Side-chain chemistry of a minibinder against a cupin domain

How does a small protein grip exposed β-strands where nonpolar side chains lie among charged ones? It must cover the nonpolar surface while compensating any polar groups it deprives of water. This is the problem posed by our target, a cupin type-2 domain-containing protein.

Target sequence: MSWRWEKLSDCVERRYISGENVTVAQFILKEGCVVQRHSHPNEQITVVLQGLLEFDLGGRRLTAAAGDVVHIPPGVEHEVKAITDAVVIDVFSPPRSDWARGQDSYLRKN

Starting 76-residue minibinder: MPYEVTAQVFKGSSGKYYFVIRVDEHTFVFVLEDGKVKLSRFSGDYADTNYDEEEPDAKAALAVAKEKALEIVAAR

All structures and binding effects here come from computation, not experiment. Each trial makes one substitution in the reference, the best binder so far, and is compared with it. Substituted residues always belong to the binder, and the residues they contact to the target.

Trial 1. We begin with arginine in place of Ser13, a first-strand residue whose backbone and side chain both hydrogen-bond to target Glu31. Predicted affinity increases, and this variant becomes the reference. Arginine keeps the backbone bond, rests against Glu31 and forms a salt bridge with target Asp85. Its length and positive charge probably suit these acidic loops.

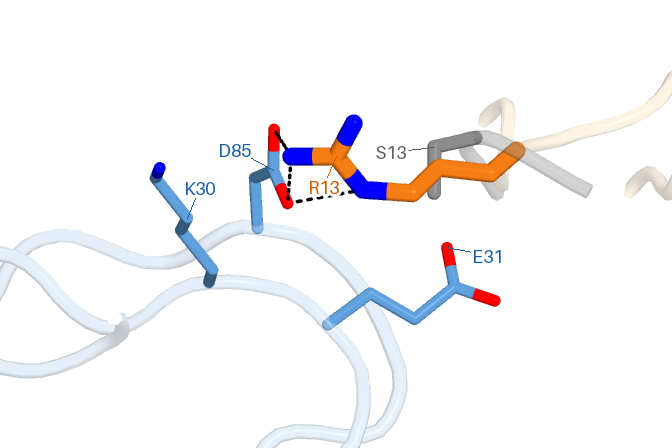
Arginine (orange) in place of Ser13 (gray), with target Lys30, Glu31 and Asp85 (blue). In every panel, a dashed line is a polar contact in that particular model; the text goes by what most predictions agree on, which may be fewer bonds.

Trial 2. Leucine goes in place of Tyr46, a loop residue that contacts target Leu62 and hydrogen-bonds to the backbone of His71. Predicted affinity is essentially unchanged, so tyrosine stays. Leucine only grazes target Thr63, suggesting that the tyrosine's contacts contribute little in this reference.

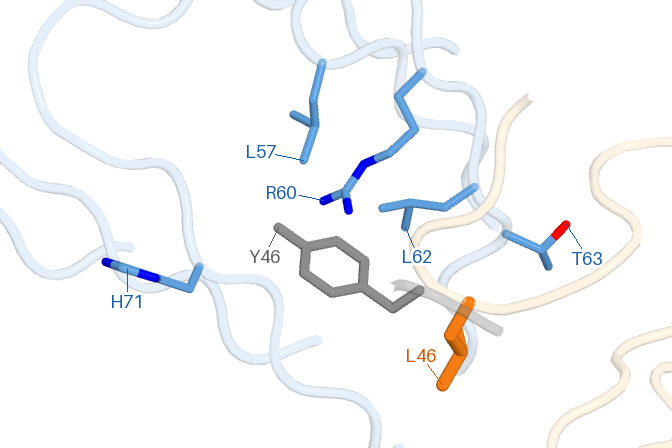
Leucine in place of Tyr46, with target Leu62, Thr63 and His71.

Trial 3. Next comes valine in place of Tyr18, whose ring extends from the second strand onto target Leu52, Ile83 and Thr84. The substitution is computed to be strongly unfavorable. No reliable bound arrangement emerges; valine is presumably too short to cover this largely nonpolar patch.

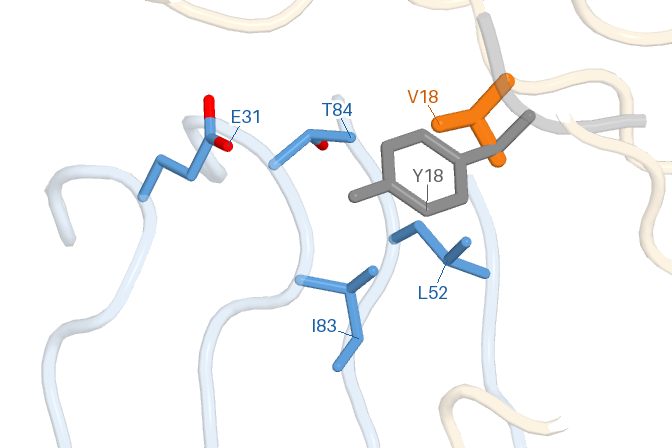
Valine in place of Tyr18, with target Leu52, Ile83 and Thr84.

Trial 4. Histidine in place of Arg13 alters the residue that engages target Glu31 and Asp85. The change is computed to be about neutral, and arginine is retained. Histidine preserves the backbone bond to Glu31, touches both acids and hydrogen-bonds to Asp85, which may compensate for the salt bridge.

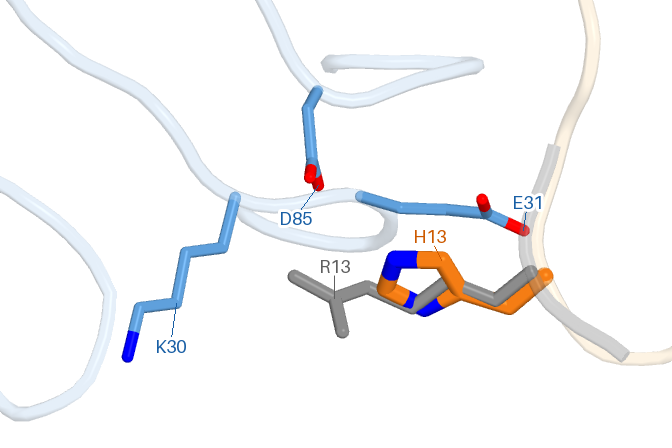
Histidine in place of Arg13, with target Lys30, Glu31 and Asp85.

Trial 5. Consider asparagine in place of Ser43, a loop residue in faint contact with target Arg61. The variant is expected to be a stronger binder and becomes the reference. Asparagine's contact is equally faint, so it does not explain the gain. Binder Tyr46 moves from target Leu62 to Arg61, hinting at an indirect effect on the loop.

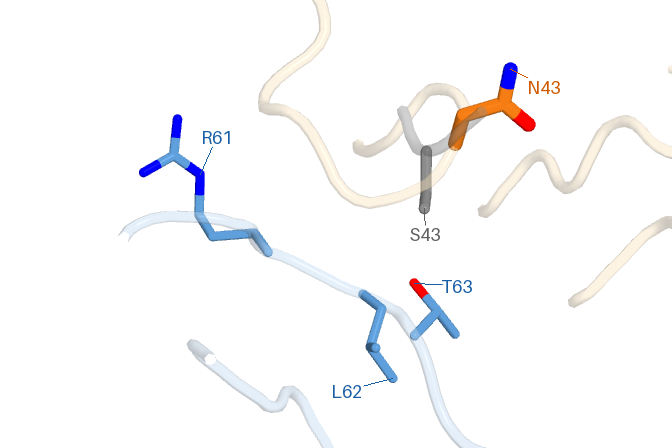
Asparagine in place of Ser43, with target Arg61, Leu62 and Thr63.

Trial 6. Lysine goes in place of Ser14, a loop residue that now only brushes target Glu31. Predicted affinity holds about level, and serine stays. Lysine finds no lasting partner despite the nearby acid, probably remaining in solvent.

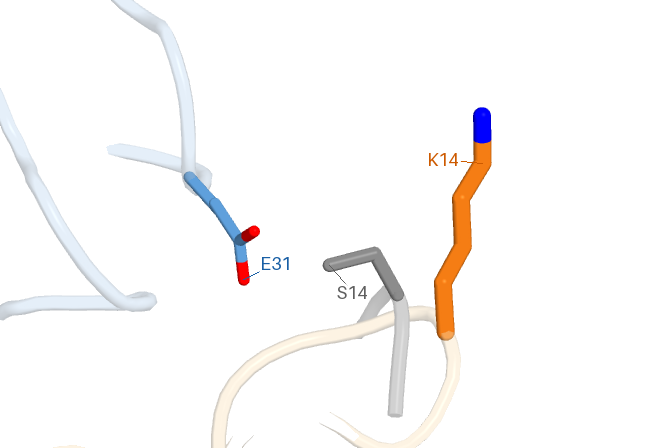
Lysine in place of Ser14, with target Glu31.

Trial 7. Aspartate in place of Gly44 adds a side chain where the loop skims target Arg61, Leu62 and Thr63. Predicted affinity decreases. Aspartate makes no stable contact, and binder Arg41 loses its salt bridge to target Glu54, although binder Phe42 gains contact with Glu54 and Ile83. The added bulk or charge may rearrange the loop.

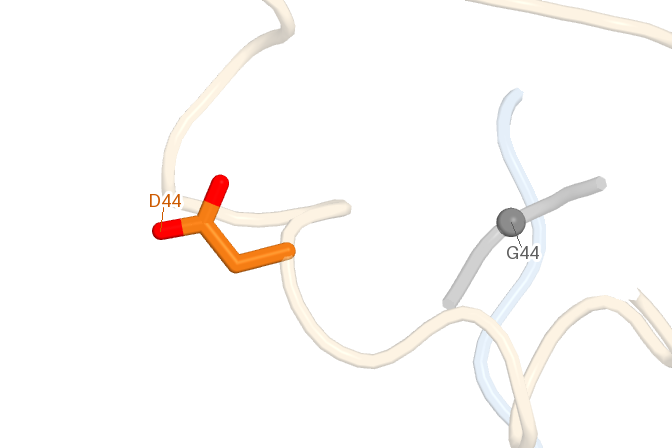
Aspartate in place of Gly44, with the old binder overlaid on the new pose.

Trial 8. Tyrosine in place of Phe10 adds a hydroxyl to a first-strand ring lying against target Gly51, Leu52, Ala65 and Ala66. This is computed to be unfavorable. The ring keeps the first three contacts and now hydrogen-bonds to the Ala66 backbone. That bond may not repay the cost of stripping water from the hydroxyl.

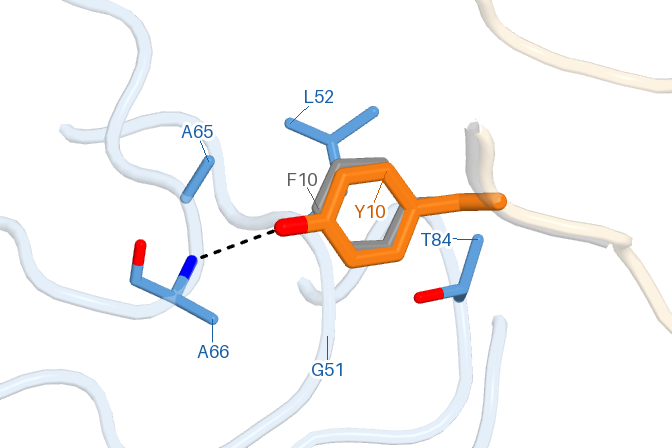
Tyrosine in place of Phe10, with target Gly51, Leu52, Ala65 and Ala66.

Trial 9. Now take arginine in place of Ser14, the loop residue just within reach of target Glu31. There is no appreciable change in predicted affinity, and the reference stands. Like lysine, arginine forms no persistent contact, suggesting that this position is poorly placed for pairing charges.

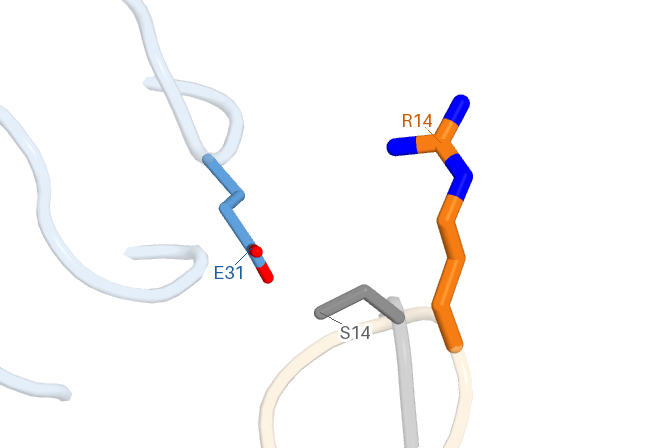
Arginine in place of Ser14, with target Glu31.

Trial 10. Tyrosine goes in place of Arg41, a fourth-strand residue salt-bridged to target Glu54. The substitution is computed to be favorable and is carried forward. Tyrosine hydrogen-bonds to Glu54 and lies against it, Thr63 and Ile83. Binder Tyr46 also gains a hydrogen bond to Glu54, while binder Thr27 and Val29 ease away from Thr63. A ring with a polar tip seems to suit this mixed surface.

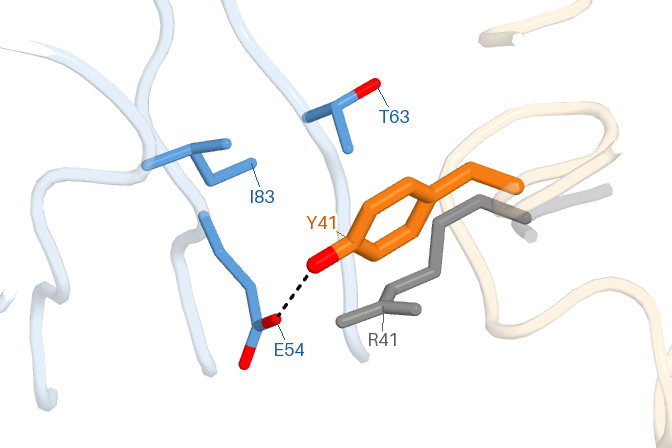
Tyrosine in place of Arg41, with target Glu54, Thr63 and Ile83.

Trial 11. Next is asparagine in place of Gly44, whose backbone now hydrogen-bonds to that of target Thr63. Predicted affinity decreases sharply. Asparagine has no steady partner, binder Tyr41 trades its hydrogen bond to Glu54 for one to Thr63, and binder Asp45 loses a salt bridge to target Arg61. Since both aspartate and neutral asparagine fare poorly, the loop probably needs glycine's small size or backbone freedom.

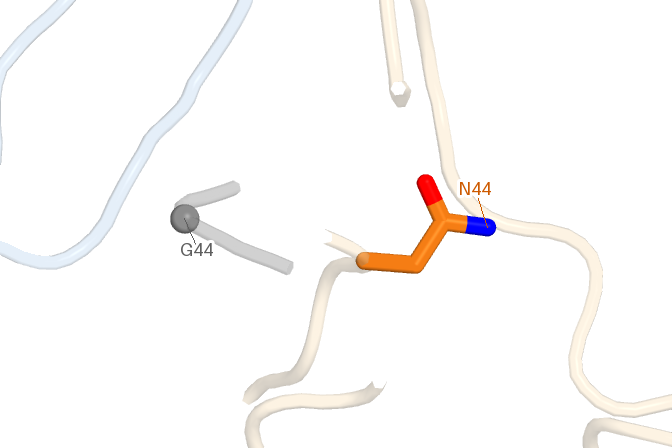
Asparagine in place of Gly44, with the old binder overlaid on the new pose.

Trial 12. Serine in place of Tyr41 puts a smaller hydroxyl-bearing residue where the ring meets target Glu54, Thr63 and Ile83. The result is expected to be a much weaker binder. Serine scarcely reaches Thr63, and the bridge from binder Asp45 to target Arg61 disappears. A hydroxyl apparently does little without the ring's reach and surface.

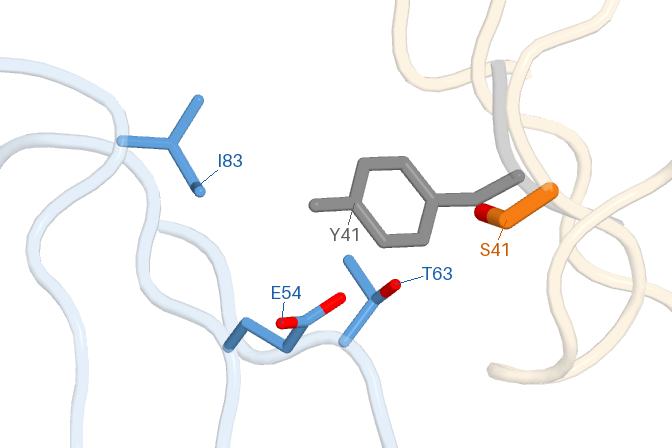
Serine in place of Tyr41, with target Glu54, Thr63 and Ile83.

Trial 13. Glutamine goes in place of Tyr46, which now hydrogen-bonds to target Glu54 and rests against it and Arg61. This is computed to be highly unfavorable. Glutamine holds no contact, and binder Tyr41 also loses Glu54. Compare trial 2, where leucine is tolerated: the replacements differ, but Tyr46 probably matters more once both tyrosines share Glu54.

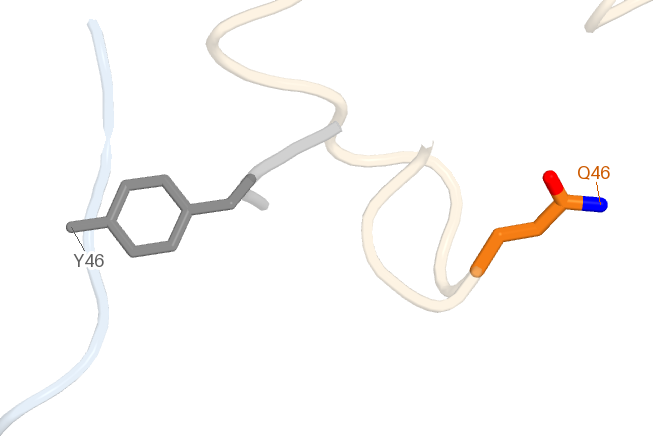
Glutamine in place of Tyr46, with the old binder overlaid on the new pose.

Trial 14. On the third strand, glutamine goes in place of Val29, which lightly touches target Leu52 and Thr63. A large decrease in predicted affinity follows. Glutamine hydrogen-bonds to target Glu54 and Thr63, but the binder shifts and its Tyr41 loses Glu54 and Ile83. The new bonds appear to displace more valuable interactions.

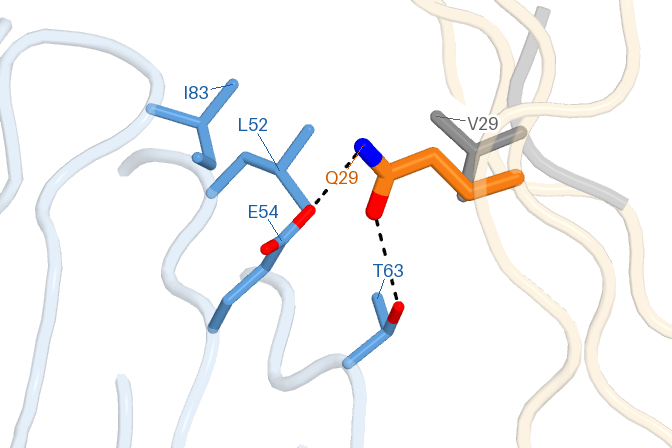
Glutamine in place of Val29, with target Leu52, Glu54, Thr63 and Ile83.

Trial 15. Histidine in place of Arg22 changes the second-strand residue that forms a salt bridge with target Asp68. A far weaker binder is expected. The complex cannot be modelled with confidence; histidine, shorter and mostly uncharged at neutral pH, probably cannot sustain the bridge.

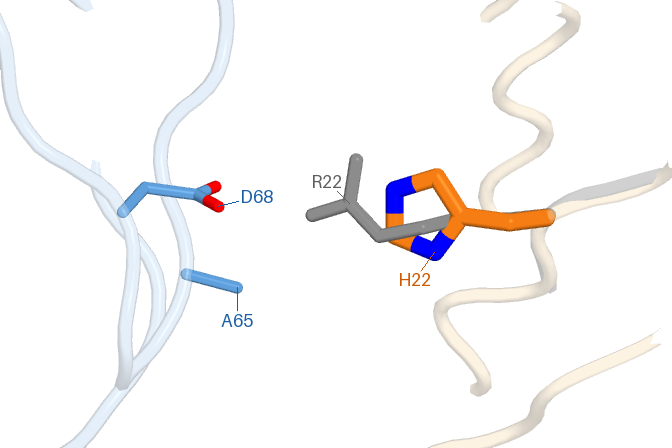
Histidine in place of Arg22, overlaid on the earlier design's pose, with target Ala65 and Asp68.

Trial 16. Consider isoleucine in place of Asp45, a loop residue that lies against target Arg61 and pairs with its charge. Predicted affinity decreases greatly. No dependable pose is found, but losing the charge pair and adding a branched nonpolar group to the loop are plausible causes.

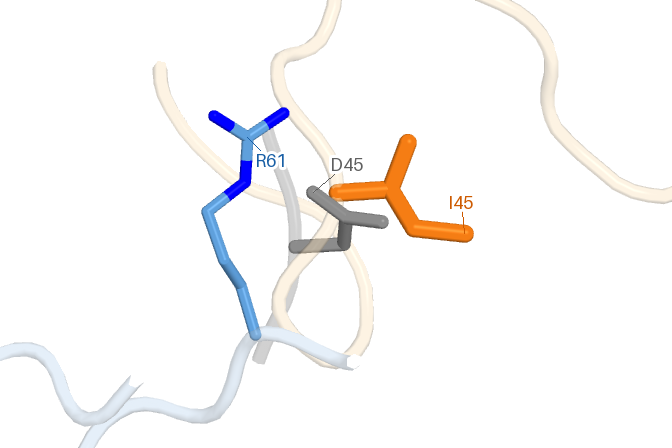
Isoleucine in place of Asp45, with target Arg61.

Trial 17. Isoleucine goes in place of Phe10, the ring covering target Gly51, Leu52, Ala65 and Ala66. The change is computed to be very unfavorable. Isoleucine keeps Gly51 and Leu52 and reaches target Thr84, but loses both alanines. Together with trial 8, this suggests that the patch prefers a side chain that is both flat and nonpolar.

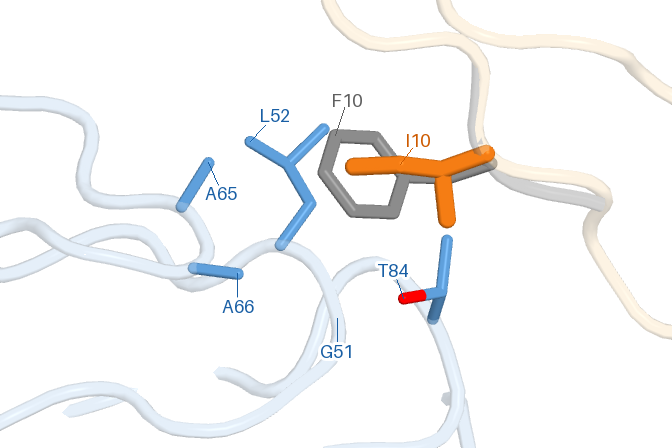
Isoleucine in place of Phe10, with target Gly51, Leu52, Ala65, Ala66 and Thr84.

The best of the series is the variant from trial 10, carrying Arg13, Asn43 and Tyr41. It is expected to be a much stronger binder than the start, and its interface is predicted with confidence.

Final sequence: MPYEVTAQVFKGRSGKYYFVIRVDEHTFVFVLEDGKVKLSYFNGDYADTNYDEEEPDAKAALAVAKEKALEIVAAR

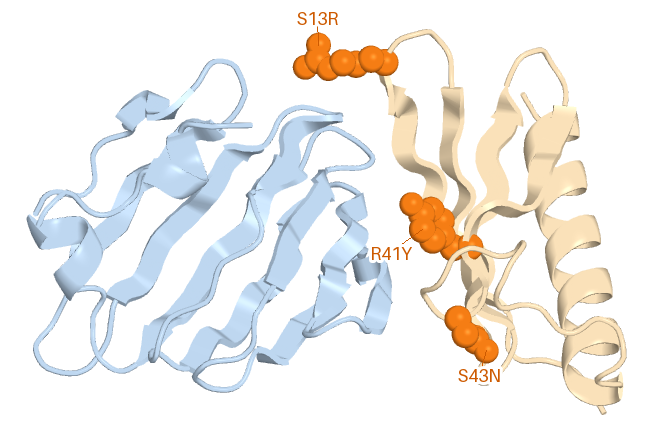
The final complex, with the target pale blue, the binder pale orange and side chains that differ from the start as orange spheres.

What does this target want? The predictions favor aromatic cover around target Leu52, supplied by binder Phe10 and Tyr18, and tyrosines at binder positions 41 and 46 that both hydrogen-bond to target Glu54. Around these rings they favor complementary charges: binder Arg22 with target Asp68, binder Asp45 with target Arg61, and binder Arg13 with target Asp85, where histidine serves about equally well.

Elsewhere on the binder, the predictions favor glycine at 44, asparagine over serine at 43 and a compact valine at 29, while a positive charge at 14 adds nothing evident. They argue against shrinking the interface rings, adding a hydroxyl to Phe10, breaking the salt bridges at 22 and 45, or gaining hydrogen bonds at the cost of pulling Tyr41 away from target Glu54.